Designing a nanobody against a RelE/ParE family toxin

How can a binder cover greasy side chains without stranding the charged and polar groups beside them, away from water and without a partner? That is the problem at this largely helical site, where leucines and a phenylalanine lie among amides and acids. The target is a type II toxin-antitoxin system RelE/ParE family toxin from a Verrucomicrobiota bacterium.

Target sequence: MGLEIRLTKRAEEDLNEIFNYVAQDNPDAAERFAQRLLKRTEILRTFPNAGRTFRKRERIRRLVEGPILILYTVHLQARQVEIRRFWHGARGTPKGDDI

Starting nanobody: QVQLQESGGGLVQPGGSLRLSCAASGFTFIILIQRWYRQAPGEEREFVAFIVVGGDYSNYADSVKGRFTISRDNGKNTLYLQMNSLKPEDTAVYFCVAFVPFEGLSWGQGTQVTVSS

Here is the predicted structure of the unmutated complex.
């Protein structure tokens, strides 16, 4: 019995933007990349603390998959992991207002 | 799990037109991309067209380009395929496909299109 993964609206928009960028020339590559990102998050169902601490006060953790930072929080009482952002590293380090 | 229901198939003469529909429901995450595939008897499934739901981008297999148009009504969560100038080689079962985060690919049951004299 693992935790449920949820995406914030912002994370869904991020995923859509990343997907649109890749899909213009190669929709199969876009799908494979999105599947890889989402597969990367599956470990969080069992090991929610697998990501490194990113912002301790807000309890934000991060995973990395290729150029993408996956920013998330863990909500044990609700048995959920909330993906807050899929952040492309070319944008620099995400700031507090970006999460 | 997303559920997909195709409709609009039928029998049509060469040169005719059909409009396929695919209603989507039961999903908890956004649909990222939808596709139409087709499968003629004894053949492998063949890509027809895709549309990226969050953007204004779509594209087609060369065999249908200029004759088929993929579109989506986001308010109704319904995917369409307008098929014009139909040929006997377009005869197939047409499948609607959606990619949804964490659900992966989901396929409809298909709708039969038959182009015959």
């Amino acid at each position: 019995m693992g935790l449920e993964i949820r995406l914030t609206k912002r994370a869904e928009e991020d995923l859509n933007e990343i997907f649109n960028y890749v899909a213009q020339d190669n929709p199969d590559a876009a799908e494979r990349f999105a599947q890889r990102l989402l597969k990367r998050t599956e470990i969080l169902r069992t090991f929610p603390n697998a990501g490194r601490t990113f912002r301790k006060r807000e309890r934000i953790r991060r995973l990395v998959e290729g150029p993408i930072l996956i920013l998330y929080t863990v909500h044990l009482q609700a048995r959920q992991v909330e993906i807050r952002r899929f952040w492309h590293g070319a944008r620099g380090t995400p700031k507090g207002d970006d999460i | 799990q997303v559920q997909l229901q195709e409709s609009g198939g039928g029998l049509v003469q060469p040169g005719g037109s059909l409009r396929l529909s695919c209603a989507a429901s039961g999903f908890t995450f956004i649909i990222l991309i939808q596709r139409w595939y087709r499968q003629a008897p004894g053949e492998e499934r063949e890509f027809v067209a895709f549309i990226v739901v969050g953007g204004d981008y779509s594209n087609y297999a060369d065999s249908v380009k200029g004759r088929f148009t993929i579109s989506r009504d986001n308010g109704k969560n319904t995917l369409y395929l307008q098929m014009n100038s139909l040929k006997p080689e377009d005869t197939a079962v047409y499948f609607c496909v959606a990619f949804v985060p964490f659900e992966g690919l989901s396929w409809g049951q298909g709708t039969q299109v038959t182009v015959s004299s």

All structures and binding effects here are predicted by computation, and none has been measured. Each step mutates the template, meaning the best design so far. Numbering runs sequentially along each chain, without an antibody scheme, and residues belong to the nanobody unless marked as the target's. CDR1, CDR2 and CDR3 are its binding loops.

1. What does Phe99Asn do in CDR3, where the phenylalanine lies against target Phe19, Glu31, Ala34 and Gln35? The mutation is predicted to be deleterious. The variant cannot be placed reliably on the target, so its contacts are unknown, but a small amide probably cannot cover the surface that the ring did.

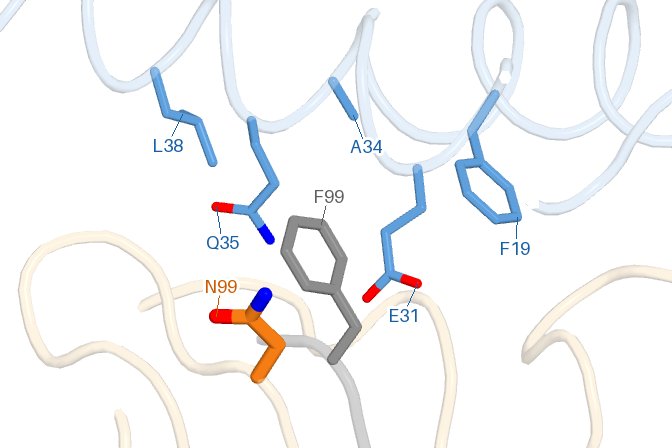
Phe99Asn is shown near target Phe19, Glu31, Ala34 and Gln35, with the old side chain gray, the new one orange and target residues blue. Throughout, dashed lines are the polar contacts of just the one model drawn; the discussion ignores those that don't recur across predictions.

2. How does Phe29Leu + Ile30Phe + Phe99Ala + Pro101Met fare? In CDR1, Phe29 touches target Leu7 and Ile30 target Glu12; in CDR3, Phe99 covers its patch around target Phe19, and Pro101 meets target Leu15 and Leu38. The modelled interface deteriorates sharply. No dependable binding geometry emerges, and the blame cannot be assigned to any one mutation.

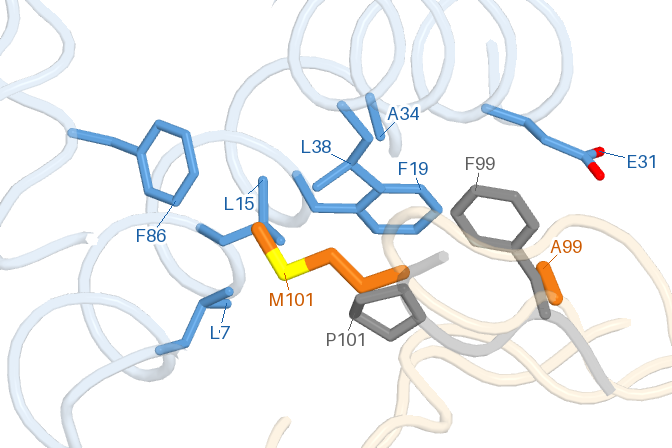
Pro101Met and Phe99Ala are overlaid on the template's pose near target Leu7, Leu15, Phe19 and Leu38.

3. What follows from Arg35Met, at a CDR1 residue that forms salt bridges with target Asp28 and Glu31? The modelled interaction gets much weaker, and the nanobody's placement becomes uncertain. Methionine is long but uncharged, which suggests that pairing with these two acids is important.

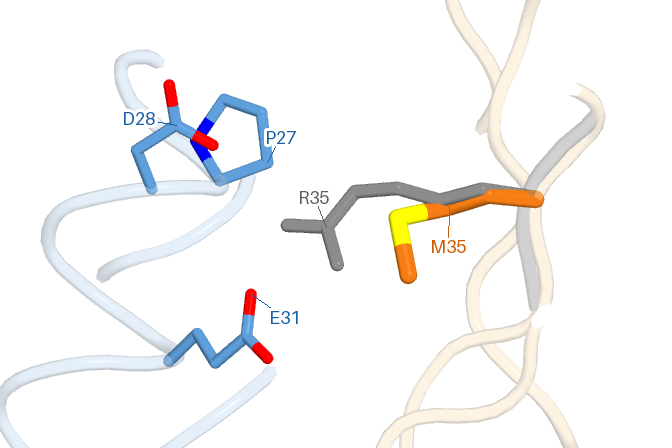
Arg35Met is overlaid on the template's pose beside target Pro27, Asp28 and Glu31.

4. What about Ile33Phe + Phe50Thr + Phe99Gly + Leu105Ile, which spans all three loops? Ile33 and Phe99 both touch target Phe19, Phe50 rests on target Pro27, and Leu105 meets target Glu31. This variant is inferior by the score and has no trustworthy bound structure. Losing two aromatic contacts may contribute, though the four effects cannot be separated.

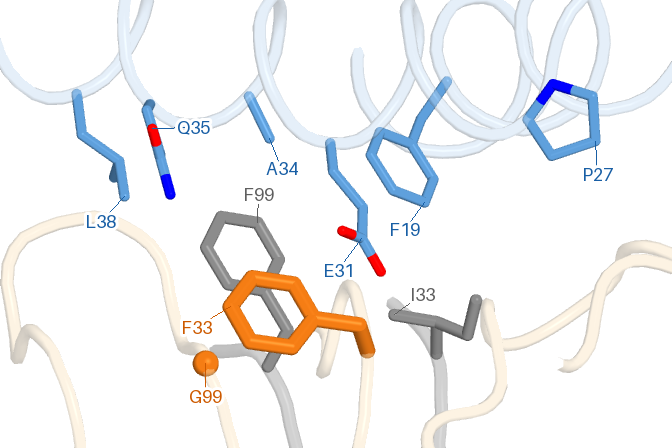
Phe99Gly and Ile33Phe appear with target Phe19, Pro27, Glu31 and Ala34.

5. How does Phe99Gln compare, putting a longer amide than asparagine where the ring meets target Phe19, Glu31, Ala34 and Gln35? It is predicted to be strongly deleterious. Again the contacts cannot be read with confidence, but extra reach apparently does not replace a broad, nonpolar face.

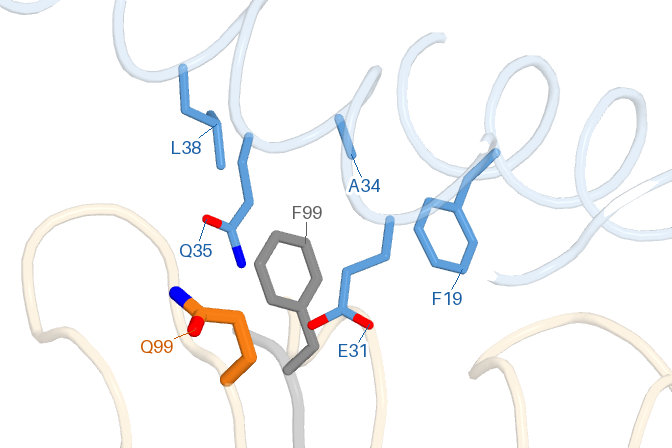
Phe99Gln is drawn among target Phe19, Glu31, Ala34, Gln35 and Leu38.

6. What happens when Phe99Trp offers that same patch a larger ring? The mutation is predicted to be about neutral, and the template keeps phenylalanine. Trp99 lies against target Glu31, Ala34 and Gln35, though no longer Phe19. Set beside the two amides, this suggests that aromatic character matters more than exact ring shape.

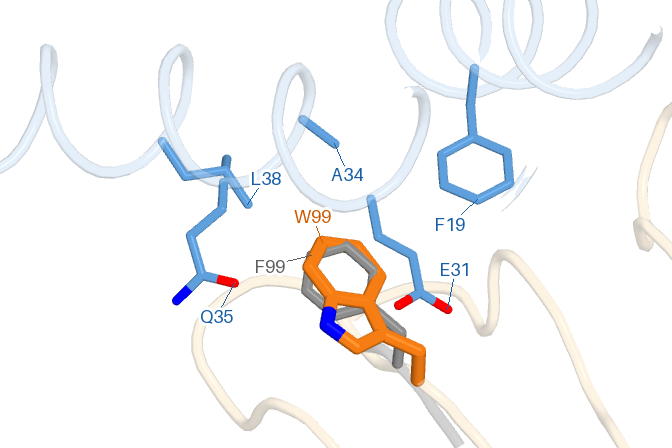
Phe99Trp is shown with target Phe19, Glu31, Ala34, Gln35 and Leu38.

7. What is the effect of Val52Thr in CDR2, where valine touches target Phe19 and Asn20? The modelled interface improves, and this variant becomes the template. Thr52 hydrogen-bonds to target Asn20, while Tyr57 gains contact with that residue and a hydrogen bond to target Gln24. Threonine keeps valine's branched shape and supplies a hydroxyl, which plausibly suits this amide-rich edge.

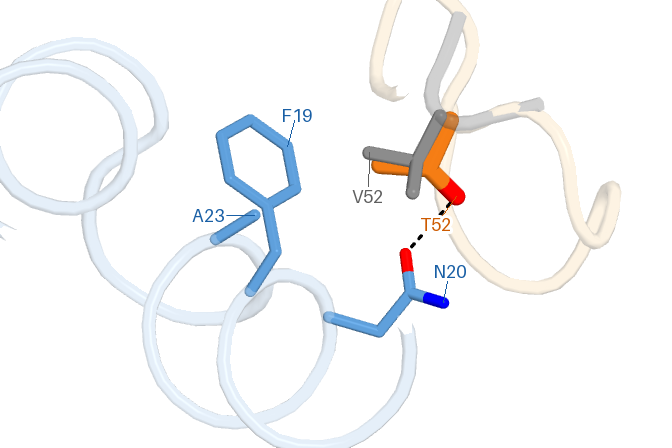
Val52Thr appears beside target Phe19, Asn20 and Ala23.

8. What comes of Pro101Ala, given that the CDR3 proline sits against target Leu15 and Leu38? It is predicted to be beneficial and is carried forward. Ala101 only grazes the two leucines, and target Asn20 loses both its hydrogen bond with Thr52 and its contact with Tyr57. The contacts do not explain the gain; perhaps the loop settles more easily without proline's constraint.

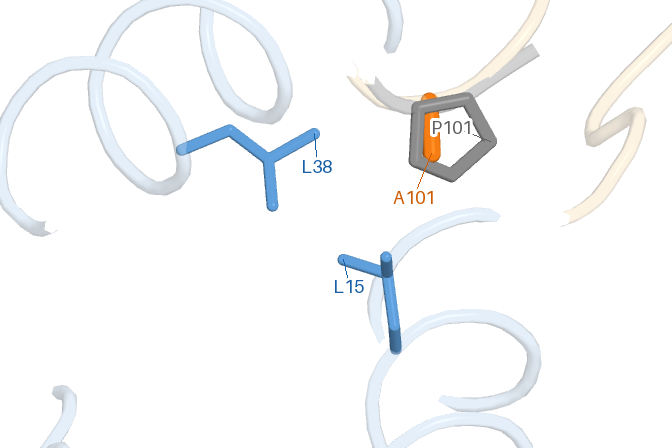
Pro101Ala is drawn with target Leu15 and Leu38.

9. How does the design respond to Ile33Ala, at a CDR1 residue now touching target Phe19 and Glu31? The modelled interaction gets stronger, so the mutation joins the template. Ala33 still meets target Phe19, Thr52 now reaches it too, and Phe50 gains contact with target Ala23. The smaller side chain may let CDR2 approach the helix more closely.

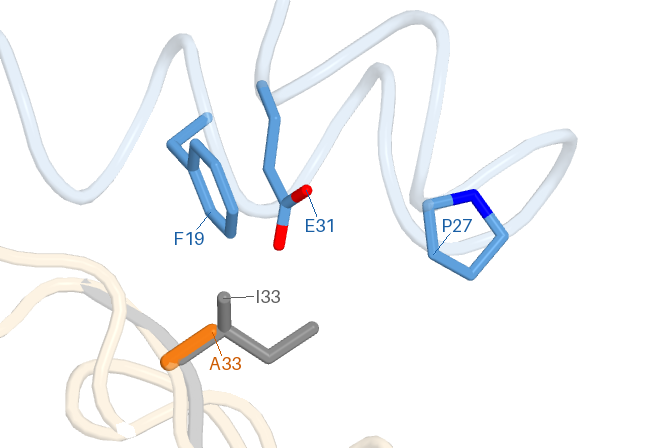
Ile33Ala is shown near target Phe19, Pro27 and Glu31.

10. What does Gly54Ser + Gly55Asn + Asp56Gly + Tyr57Gln do to CDR2? Beforehand, the Gly54 backbone hydrogen-bonds to target Asn20, Gly55 just brushes it, Asp56 has no lasting partner, and Tyr57 rests on target Ala23 and Gln24. The variant is superior by the score, and all four mutations are kept. Ser54 and Asn55 hydrogen-bond to target Asn20, and Gln57 to its backbone. Ser54 also touches target Asn16, Gln57 lies against target Gln24, and Phe50 gains target Phe19. A polar network around one amide is a likely reason, although no mutation can be credited alone.

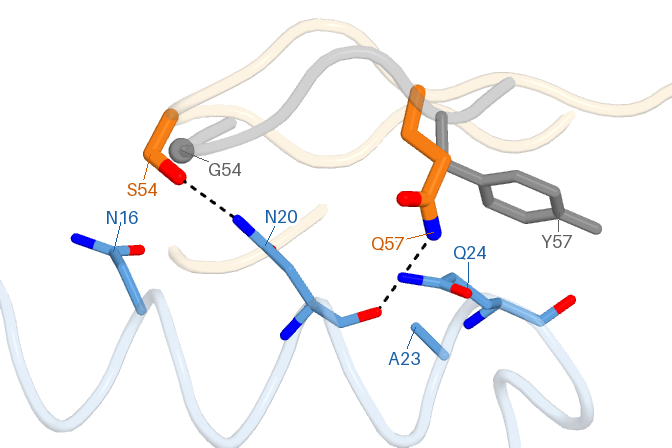
Tyr57Gln and Gly54Ser appear with target Asn16, Asn20, Ala23 and Gln24.

11. What results from Leu105Tyr in CDR3, where leucine now scarcely reaches target Glu31? The modelled interaction is essentially unchanged, and the template stays. Tyr105 lies against that glutamate and hydrogen-bonds to it, while Phe102 loses contact with target Glu42. The new bond may do little more than replace one to water.

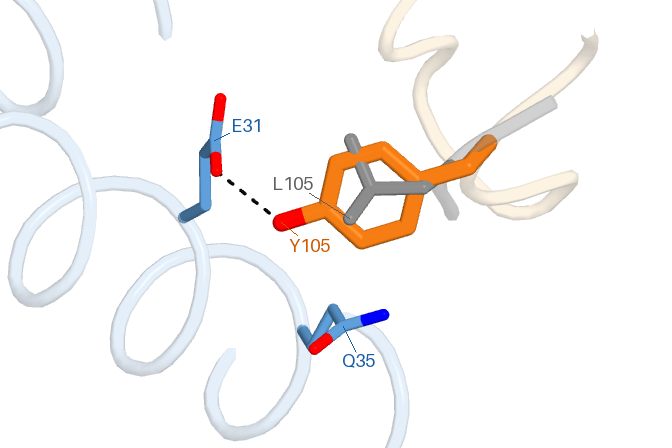
Leu105Tyr is drawn beside target Glu31 and Gln35.

12. What if Phe99Arg brings a positive charge to the ring's place among target Phe19, Glu31, Ala34 and Gln35? The modelled interface deteriorates greatly. Arg99 touches target Phe19 and forms a salt bridge with target Glu31, but the other two contacts vanish, as does that of Phe102 with target Glu42. A charge pair seems a poor exchange for aromatic packing, perhaps because Arg35 already serves this acid.

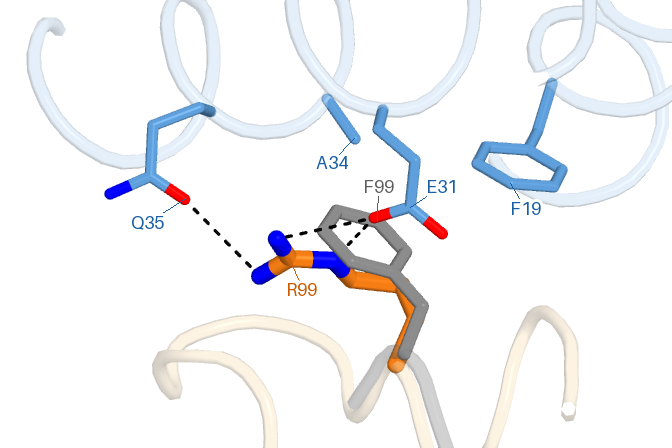
Phe99Arg is shown among target Phe19, Glu31, Ala34 and Gln35.

13. How does Phe29Arg fare in CDR1, where the ring lies on the target's strand residues Ile5 and Leu7? It is roughly level with the template by the score and is not adopted. Arg29 hydrogen-bonds to the backbone of target Ile5 but sits near the positive target Arg45. Elsewhere, Gln57 gains packing against target Asn20 and Phe102 loses target Glu42. The new contacts may offset the repulsion and lost packing.

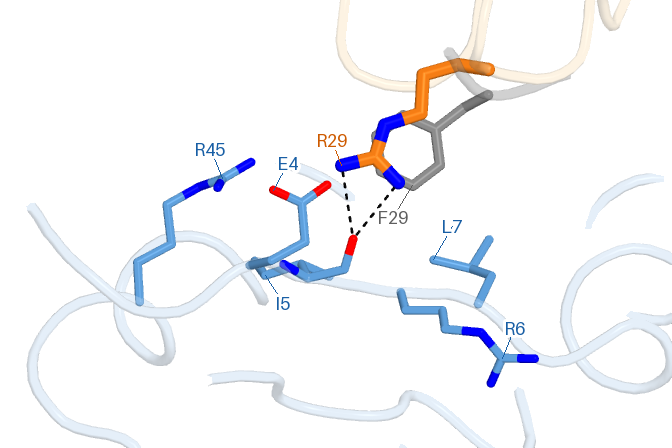
Phe29Arg appears with target Ile5, Leu7 and Arg45.

14. What follows from Leu32Ile + Thr52Ser + Ser54Pro + Phe102Leu? Leu32 in CDR1 touches target Leu15, Asn16 and Phe19; Thr52 meets target Phe19 and Asn20; Ser54 engages target Asn16 and Asn20; and Phe102 in CDR3 spans target Ile5, Leu7, Leu38 and Glu42. The set is predicted to be highly deleterious, leaving no reliable picture of the complex. Proline cannot donate serine's hydrogen bond and leucine covers less than phenylalanine, but neither cause is isolated.

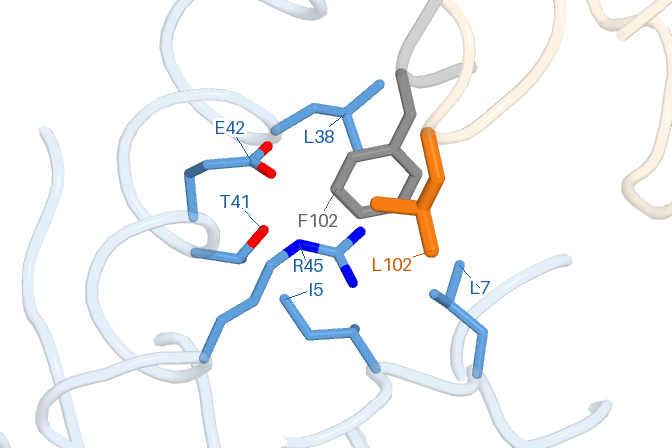
Phe102Leu is drawn with target Ile5, Leu7, Leu38 and Glu42.

15. What does Ile30Pro + Leu32Lys + Thr52Ser + Phe99Val do, when Ile30 touches target Glu12 and the other three residues surround target Phe19? The result is far inferior by the score, and its position on the target is unresolved. A charge on nonpolar surface and the loss of the ring at 99 are both plausible contributors.

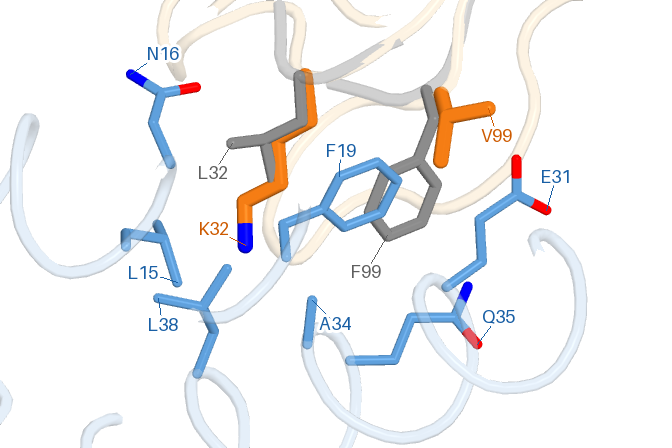
Leu32Lys and Phe99Val are overlaid on the template's pose near target Leu15, Asn16, Phe19 and Ala34.

16. What happens with Phe29Ile, which swaps the ring on target Ile5 and Leu7 for a branched aliphatic group? The modelled interaction gets weaker. Ile29 makes no persistent contact, and Phe102 loses target Glu42, although that also occurs in neutral steps. Since arginine is tolerated here, reaching the strand probably matters more than being hydrophobic.

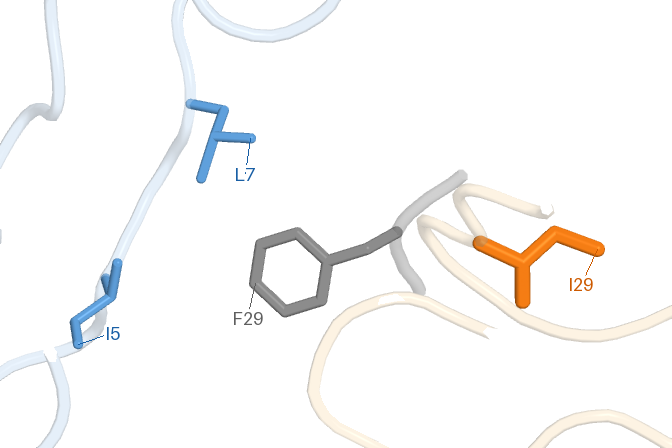
Phe29Ile is shown beside target Ile5 and Leu7.

17. How about Ile30Glu + Leu32Val + Ala33Leu + Phe102Val? Ile30 rests on target Glu12, Leu32 and Ala33 share target Phe19, and Phe102 reaches from the target's strand to its Leu38 and Glu42. The modelled interface deteriorates severely, with no clear bound arrangement. Repulsion between glutamates, crowding at 33 and thinner packing at 32 and 102 could each play a part.

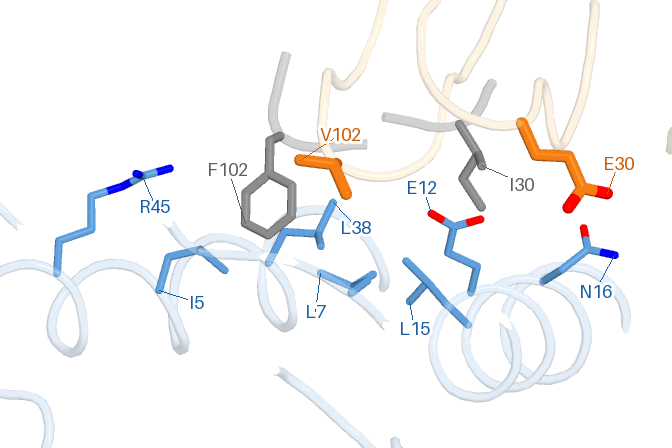
Phe102Val and Ile30Glu appear with target Ile5, Leu7, Glu12 and Leu38.

18. What is the effect of Ala101Met, where alanine makes only glancing contact with target Leu15 and Leu38? It is predicted to be strongly deleterious. Met101 settles against target Leu7, Leu15 and Leu38, but Phe29 loses target Ile5 and Leu7. The long side chain appears to win its contacts at a neighbor's expense, and a lack of room would also fit alanine's advantage over proline.

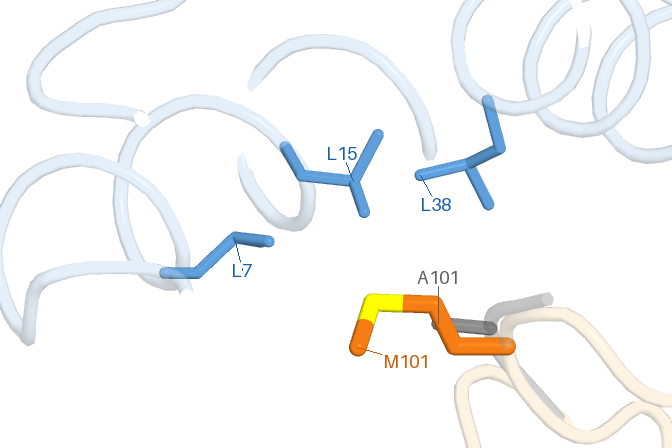
Ala101Met is drawn with target Leu7, Leu15 and Leu38.

19. What comes of Phe29Tyr + Asn55Ser + Val100Ala + Leu105Arg? Phe29 covers target Ile5 and Leu7, Asn55 touches and hydrogen-bonds to target Asn20, Val100 has no stable contact, and Leu105 skims target Glu31. The combination is predicted to be about neutral and is not kept. Tyr29 preserves the packing and adds a hydrogen bond to the backbone of target Ile5, Ser55 still bonds to target Asn20, and Arg105 forms salt bridges with target Asp28 and Glu31. The added polar contacts may only repay the cost of shedding water, or opposing effects may cancel.

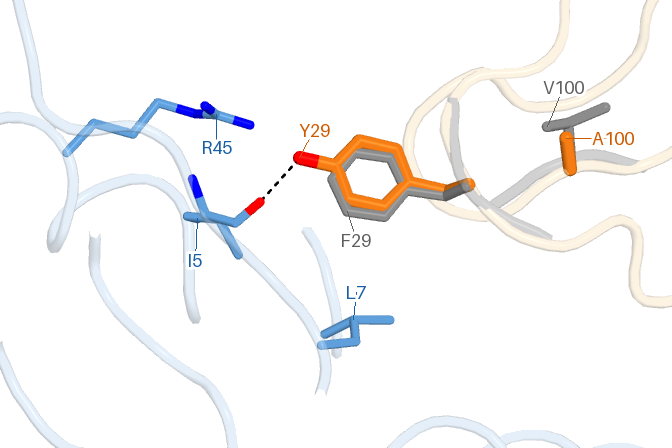
Phe29Tyr and Val100Ala are shown with target Ile5, Leu7 and Arg45.

The best design overall is the template made in step 10, which carries Ile33Ala + Val52Thr + Gly54Ser + Gly55Asn + Asp56Gly + Tyr57Gln + Pro101Ala. It is far superior to the starting nanobody by the score, and its interface is predicted with confidence.

Final sequence: QVQLQESGGGLVQPGGSLRLSCAASGFTFIILAQRWYRQAPGEEREFVAFITVSNGQSNYADSVKGRFTISRDNGKNTLYLQMNSLKPEDTAVYFCVAFVAFEGLSWGQGTQVTVSS

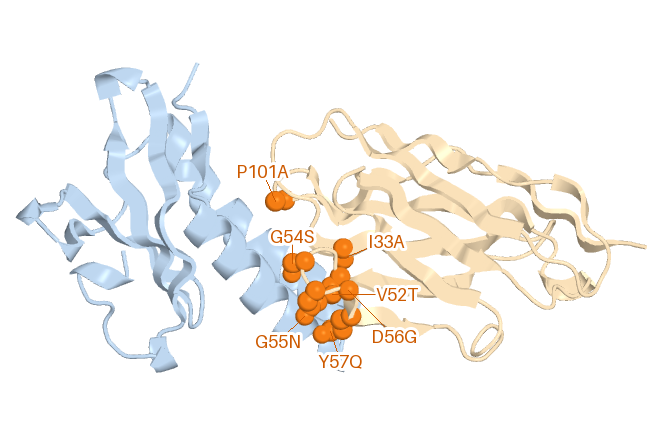
The whole final complex is shown with the target pale blue, the nanobody pale orange and the side chains that differ from the start as orange spheres.

What does this target want from a binder? The predictions favor a largely nonpolar core around target Phe19, formed by Leu32, Ala33, Phe50, Thr52 and an aromatic residue at 99, where phenylalanine and tryptophan do about equally well. They also favor Arg35 opposite target Asp28 and Glu31. Toward the strand, position 29 seems to need enough reach to meet target Ile5. Phe102 packs nearby and Ile30 meets target Glu12, though these two, like Leu32 and Phe50, are only ever mutated in combinations.

At the polar edge, the predictions favor threonine at 52 and, as a group, Ser54, Asn55 and Gln57 hydrogen-bonding around target Asn20, with Gly56 in the loop. At 33 and 101 they favor alanine, whose small size probably leaves room for neighbors.

They argue against amides or arginine at 99, losing the charge at 35, isoleucine at 29 and bulk at 101. Extra polar contacts from 105 bring no evident predicted gain, so any new contact is best judged together with what it displaces.